# Nanobody design against a Eubacteriales DUF86 domain-containing protein

Target, the DUF86 domain-containing protein: MPRIEDSERDINIISHILDYCRDIETTHAEFSRSKEKFFLTRTYQNAVGMCVLQIGELVKHLSPAFTKAHPSIDWRSAARARDIYAHHYGRMDFEIAWETATTVIDELTAFCEEYLS

Starting nanobody, numbered sequentially rather than by an antibody scheme: QVQLQESGGGLVQAGGSLRLSCAASGGTVSSYDMGWFRQAPGKEREFVAASFEGLGNTYYADSVRGRFTISRDNAKNTVYLEMNSLKPEDTAVYYCAAVSQGETSSLLEEEIEFWGQGTQVTVSS

Structure prediction before any mutation:
């Protein structure tokens, strides 16, 4: 059985994840959600990357009960998304970084919005 | 101020290879993020390849990925574009481009600080 403290902590974590997801959406809007601009502009990459790093860290603190109850999100992949931005010295895989910043974040945003509604 | 001079353009048959050079003077290539753009007749100038200094990040327009390679030789103060498996649609004037290196640098065309004069590449079918 989940403890009340774990449920309240999970809700707070999801709320903060959504805040970062919305920051990513704001950044996409500033750059017209352009893949080319993402590849060529360090400011775009850095703004998204900081949010992805924070989201990955937050996901790691979700309770096991929460992640088991919501298998529609691949929480393990979400937690590892930060590694894309942390491990690719000089050889950042921008294709994977873009997929994370768009498809993965869109799915996570939709989940968080529904969960908190 | 850095000045950029391209060379190595010419006529080549489809399937052939060509290497363009961009020699820098008045500055060092290690102070810049560098790129190649091209403009075909009647079309807007388009991005081809980028080399971000420091960590060696490179990336390419989809139309050239796997066929073109951007590289640097800091000792010769030169940036290269090696073009393989050339197609008639690669026919264009190729421009070397530079922007001051930094965490806020951008190789978007409107952000480019320095341009070369261009070199013509013509790929015959």
């Amino acid at each position: 059985m989940p403890r009340i403290e774990d449920s309240e902590r999970d809700i707070n974590i999801i709320s903060h994840i959504l805040d970062y997801c919305r920051d990513i959406e704001t950044t996409h809007a500033e750059f017209s959600r352009s893949k080319e601009k993402f590849f060529l502009t360090r400011t775009y990459q850095n703004a998204v990357g900081m949010c992805v790093l924070q989201i990955g860290e937050l996901v790691k603190h979700l309770s096991p009960a929460f992640t088991k109850a919501h298998p529609s999100i691949d929480w393990r992949s979400a937690a590892r998304a930060r590694d894309i931005y942390a491990h690719h010295y000089g050889r950042m895989d921008f294709e994977i970084a873009w997929e994370t910043a768009t498809t993965v974040i869109d799915e996570l945003t939709a989940f968080c919005e529904e969960y908190l509604s | 101020q850095v000045q950029l001079q391209e060379s190595g353009g010419g006529l080549v048959q489809a399937g052939g290879s060509l290497r363009l050079s961009c020699a820098a003077s008045g500055g060092t290539v290690s102070s810049y993020d560098m790129g190649w753009f091209r403009q075909a007749p009647g079309k807007e100038r388009e991005f081809v390849a980028a080399s971000f200094e420091g960590l060696g990040n490179t990336y390419y327009a989809d139309s050239v990925r796997g066929r073109f390679t951007i590289s640097r030789d800091n000792a010769k103060n030169t940036v290269y574009l090696e073009m393989n498996s050339l197609k008639p649609e690669d026919t264009a004037v190729y421009y070397c481009a530079a922007v001051s290196q930094g965490e806020t640098s951008s190789l978007l065309e409107e952000e480019i600080e320095f341009w070369g004069q261009g070199t013509q590449v013509t790929v015959s079918s």

All structures and binding effects here were computed, not measured, and may be mistaken.

## Trial 1: G54S

G54, in the binder's CDR2, had no lasting contact with the target. Predicted binding improved after G54S, and this variant became the template.

The serine hydrogen-bonded to target R42, probably helping by giving that arginine a small polar partner. Binder L55 and the backbone of G102 also engaged R42, while D33 and F52 let go of it and Y59 left target F94.

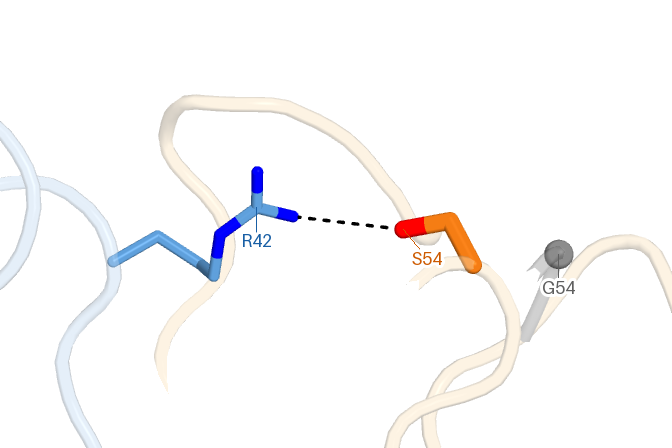
G54S beside target R42, with the old side chain in gray, the new one in orange and target residues in blue. Only one of the repeated predictions is pictured each time, with dashes for its possible hydrogen bonds; the text follows the consensus of the predictions, so the two can differ.

## Trial 2: S106N and L107F

In CDR3, S106 rested against T41 in a target loop, and L107 shared a backbone hydrogen bond with target L40. Put simply, S106N with L107F was predicted to make the binder stick less tightly, so the template was kept.

Both contacts survived, and N106 added hydrogen bonds to the backbone of target R42 and T43. However, binder L108 lost its hold on target K37 and L40, which may have outweighed the new bonds.

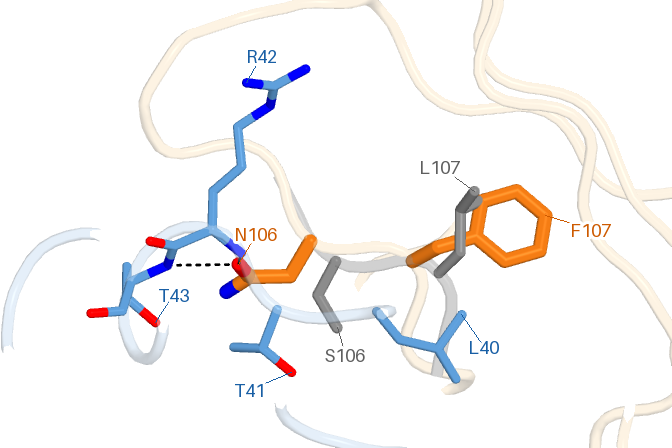
S106N and L107F with target L40, T41, R42 and T43.

## Trial 3: L55Y and L107A

CDR2 residue L55 lay against target R42, and L107 bonded to the backbone of target L40. With L55Y and L107A, the modelled complex was far less stable, and the pair was dropped.

No reliable binding arrangement emerged. The rigid tyrosine may have fitted poorly beside R42, or alanine may have given CDR3 too little support.

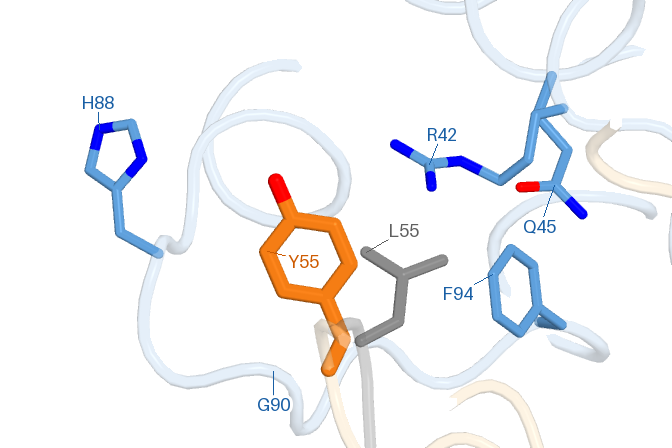
L55Y overlaid on the template's pose, near target R42, Q45, H88, G90 and F94.

## Trial 4: S106V

This mutation replaced the binder serine that sat against target T41. Predicted binding deteriorated sharply after S106V, and the template stood.

The binder could no longer be placed with confidence. Valine branches right next to the backbone, so it may have crowded T41 or disfavored the shape of CDR3.

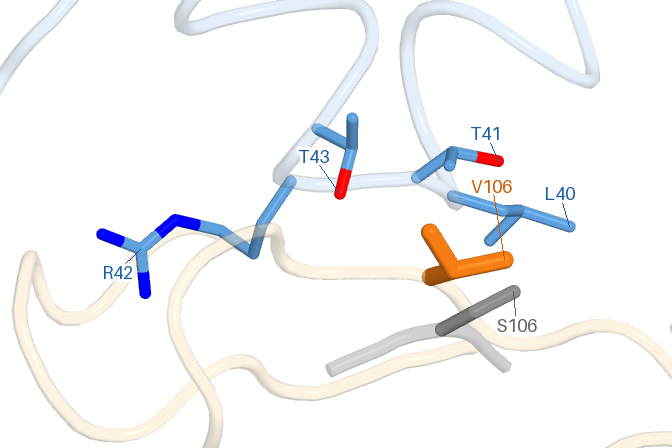
S106V overlaid on the template's pose, near target L40, T41, R42 and T43.

## Trial 5: S105R and L107Y

In CDR3, S105 and L107 made backbone-to-backbone hydrogen bonds with target R42 and L40, respectively. S105R with L107Y was expected to loosen the binder's grip, and neither was carried forward.

Y107 kept its bond and also leaned on L40, but R105 lost its bond and only grazed R42. A long, positive side chain may have been awkward next to the target's arginine.

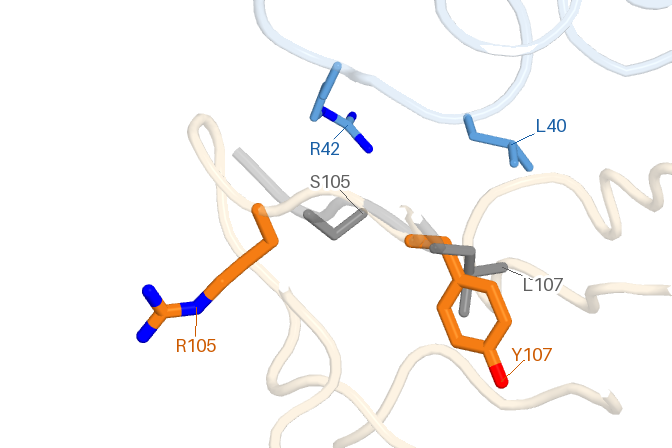
S105R and L107Y with target L40 and R42.

## Trial 6: Y59L and L107S

Y59 in CDR2 covered F39 and L40 on a target helix, while L107 bonded to the L40 backbone. Once the binder acquired Y59L and L107S, the predicted complex was much less stable. The template did not change.

The variant had no dependable pose. Losing an aromatic ring and a leucine together plausibly left this hydrophobic patch poorly covered.

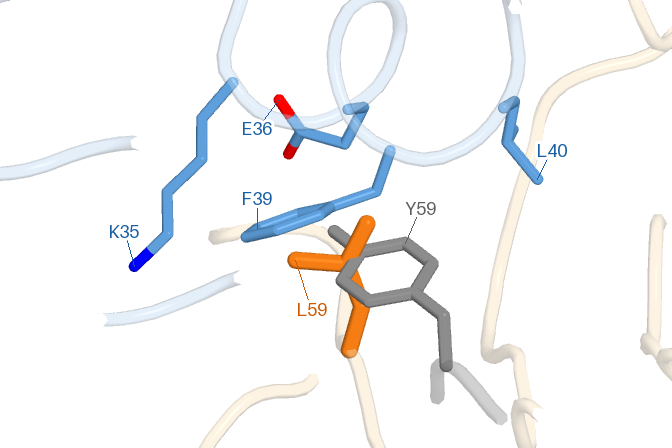
Y59L with target K35, E36, F39 and L40.

## Trial 7: N57M and Y59N

In CDR2, N57 touched target F94, and Y59 lay over target F39 and L40. Computed binding deteriorated greatly after N57M and Y59N, so both were discarded.

How this variant would dock was uncertain. Asparagine is a poor substitute for a ring on a hydrophobic surface, although the methionine could also have contributed.

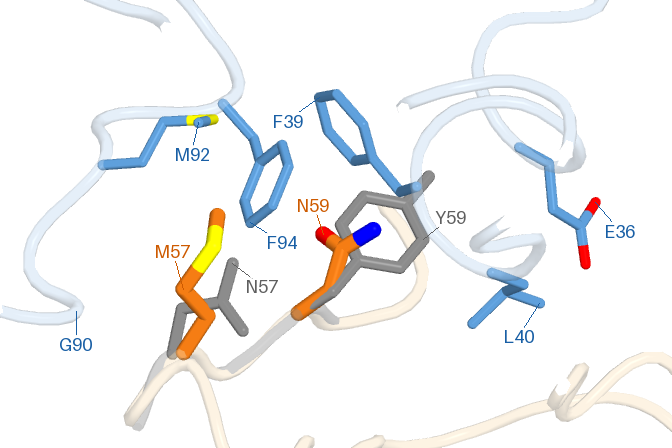
N57M and Y59N overlaid on the template's pose, near target E36, F39, L40, G90, M92 and F94.

## Trial 8: N57Y and E111N

Binder N57 sat against target F94, whereas E111 in CDR3 had no persistent target contact. N57Y with E111N was predicted to make the binder stick more tightly, and both entered the template.

Y57 kept the F94 contact and hydrogen-bonded to the backbone of target F39. In CDR3, E103 gained a salt bridge with target R42 and a hydrogen bond to N46, and T104 settled against target T43. Tyrosine seemed suited to a site offering both an aromatic neighbor and a polar backbone group. N111 made no steady contact, but an indirect contribution could not be excluded.

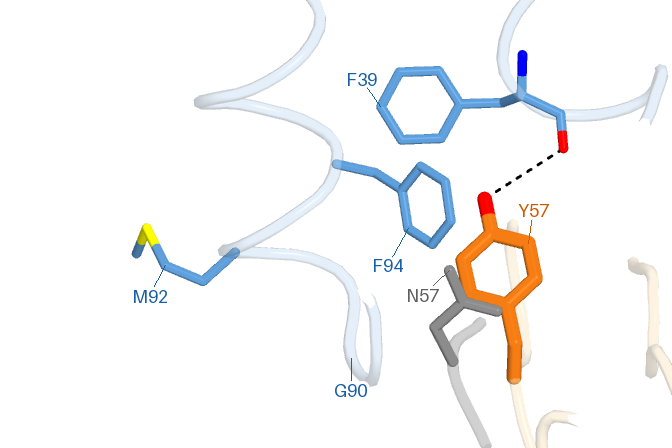
N57Y with target F39, G90, M92 and F94.

## Trial 9: T104L and L108Y

In CDR3, T104 contacted target T43, and L108 nestled against target K37 and L40. The complex carrying T104L and L108Y was computed to be far less stable, and the template was retained.

No trustworthy pose was found. Both replacements were larger, and either might have pushed CDR3 off the target.

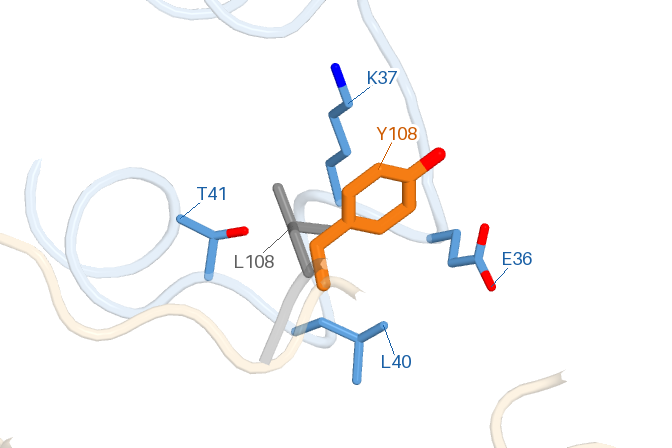
L108Y with target E36, K37, L40 and T41.

## Trial 10: S106A

This mutation removed the hydroxyl from binder S106, next to target T41. Predicted binding remained comparable after S106A, and the template kept its serine.

Alanine still touched T41, suggesting that compactness mattered more here than the hydroxyl. Binder E103 lost its links to target R42 and N46 at no evident net cost.

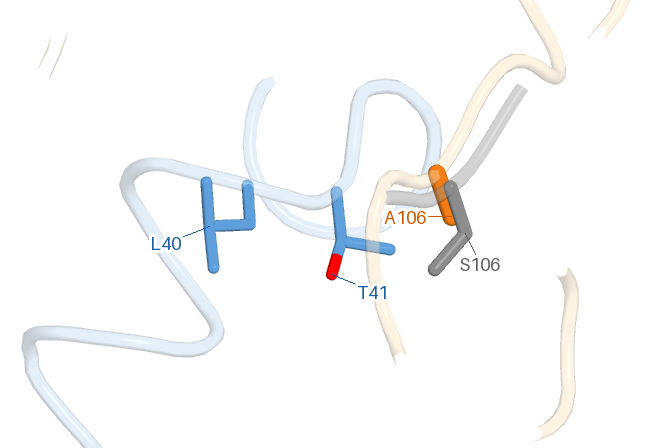
S106A with target L40 and T41.

## Trial 11: G102R and L107I

In CDR3, G102 brushed target R42, and L107 bonded to the backbone of target L40. G102R with L107I was predicted to make the binder stick far less tightly, and the pair was set aside.

The binder's position became uncertain. Arginine may have crowded or repelled R42, or isoleucine's branching may have disturbed the backbone pairing with L40.

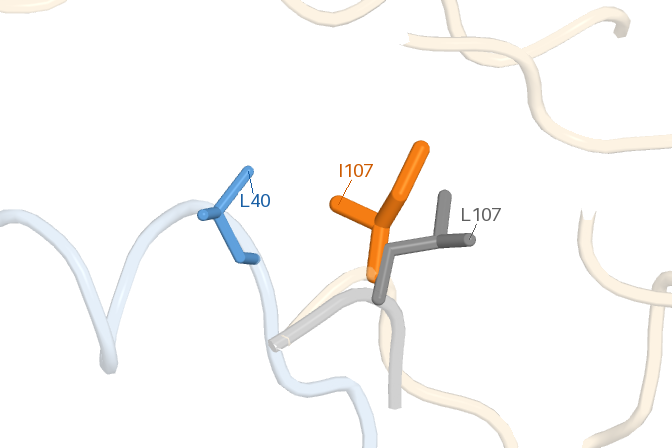
L107I with target L40.

## Trial 12: Y57F and S106A

Binder Y57 hydrogen-bonded to the target's F39 backbone and lay against F94, while S106 touched target T41. With Y57F and S106A, the modelled complex was much less stable, leaving the template unchanged.

There was no convincing pose. Because S106A alone had been tolerated on this template, Y57F was the likelier cause. Phenylalanine keeps the ring but lacks the hydroxyl, pointing to the bond with F39 as important.

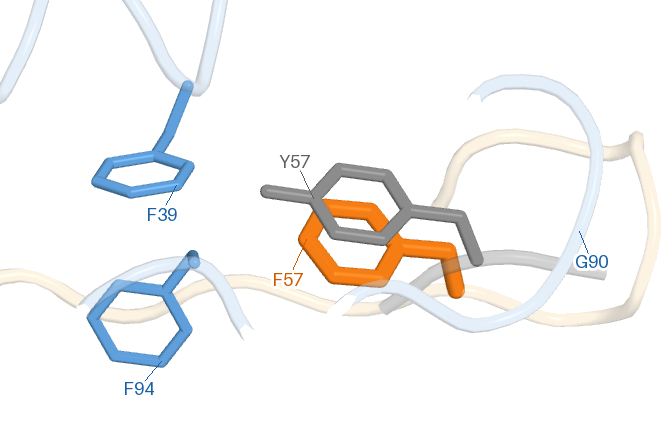
Y57F with target F39, G90 and F94.

## Trial 13: T104I and S106G

Binder T104 and S106 rested against target T43 and T41, respectively. Predicted binding deteriorated markedly after T104I and S106G, and neither was adopted.

The variant could not be docked reliably. Isoleucine may have been too bulky beside T43, or glycine may have made CDR3 too flexible.

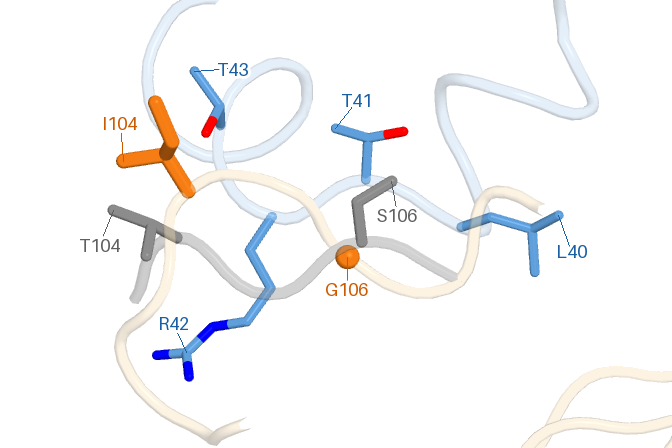
T104I and S106G with target L40, T41, R42 and T43.

## Trial 14: F52V and L55R

In this template's CDR2, F52 contacted target L40 and R42, and L55 contacted target R42 and Y89. F52V with L55R was expected to tighten the binder's grip, and the variant became the template.

V52 only skimmed target F39. R55 lay along target R42 and F94 and hydrogen-bonded to Q45 and N46, which apparently offset the nearby positive charge of R42. The smaller valine may have made room, but the mutations were not tested separately. Binder L107 gained packing against target L40 as Y59 lost it, and E103 released target R42 and N46.

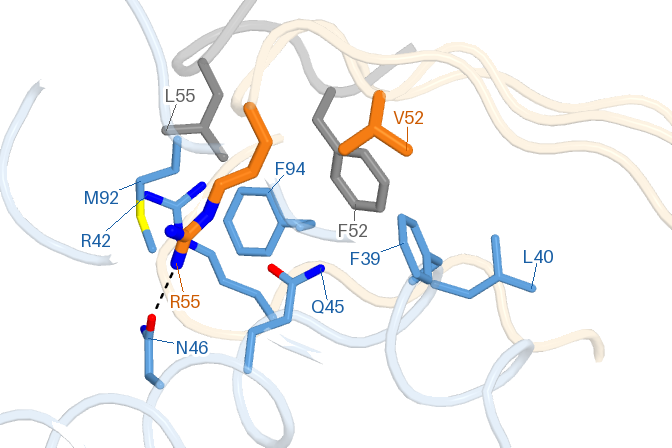
L55R and F52V with target F39, L40, R42, Q45, N46, M92 and F94.

## Trial 15: S54E and L108N

Binder S54 by now made only glancing contact with target R42, while L108 lay against target K37 and L40. The complex with S54E and L108N was predicted to be far less stable, so the template stayed.

No well-defined pose remained. Glutamate could in principle pair with R42, but it may not have fitted, and asparagine probably could not replace leucine's hydrophobic contact.

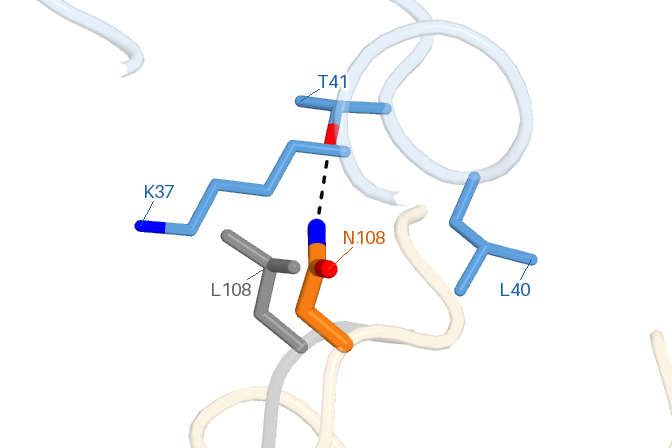
L108N with target K37, L40 and T41.

## Trial 16: G102V and S105R

In CDR3, G102 lightly touched target R42, and S105 paired with its backbone. Computed binding deteriorated after G102V and S105R, and the template was kept.

V102 had no lasting target contact. R105 preserved the backbone bond and pressed against R42, bringing like charges together. Repulsion would fit both S105R trials, though neither isolated that mutation.

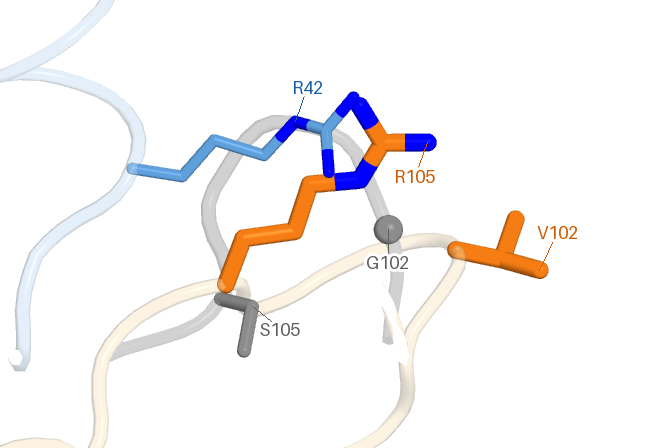
S105R and G102V with target R42.

## What the predictions favored

The best design came from trial 14 and carried F52V, G54S, L55R, N57Y and E111N. It had a confidently modelled interface and far better predicted binding than the start.

Final sequence: QVQLQESGGGLVQAGGSLRLSCAASGGTVSSYDMGWFRQAPGKEREFVAASVESRGYTYYADSVRGRFTISRDNAKNTVYLEMNSLKPEDTAVYYCAAVSQGETSSLLEENIEFWGQGTQVTVSS

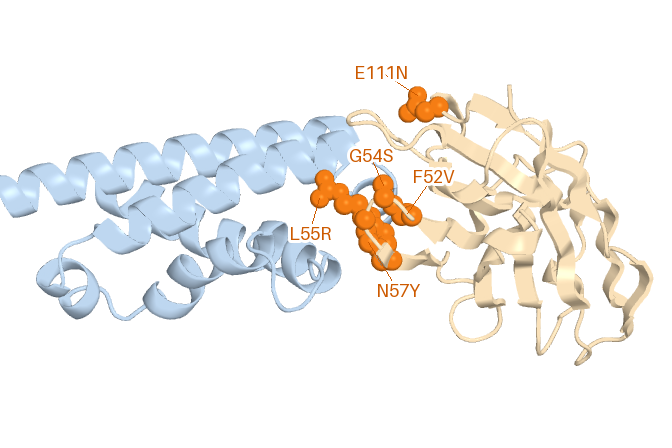
The whole final complex, with the target in pale blue, the binder in pale orange and side chains that differ from the start as orange spheres.

The predictions favored aromatic and leucine side chains over the target's E36–L40 patch, supplied by framework F47 and by Y59, L107 and L108. Binder S105 and L107 anchored CDR3 through backbone bonds to target R42 and L40. Beside them, compact residues fared best: threonine at 104, serine at 105, and serine or alanine at 106.

In CDR2, the models favored tyrosine at 57, with its ring against target F39 and F94 and hydrogen bonds to F39 and Q45. Arginine at 55, alongside valine at 52, reached target Q45 and N46. Serine was preferred to glycine at 54, and the G56 backbone bonded to target R91.

The clearest changes to avoid were valine at 106 and, probably, loss of the Y57 hydroxyl. Arginine at 102 or 105 and every replacement of Y59, T104, L107 or L108 also accompanied weaker predicted binding, though only in paired mutations. Positive charge near target R42 appeared acceptable where the side chain also found hydrogen-bond partners, as R55 did.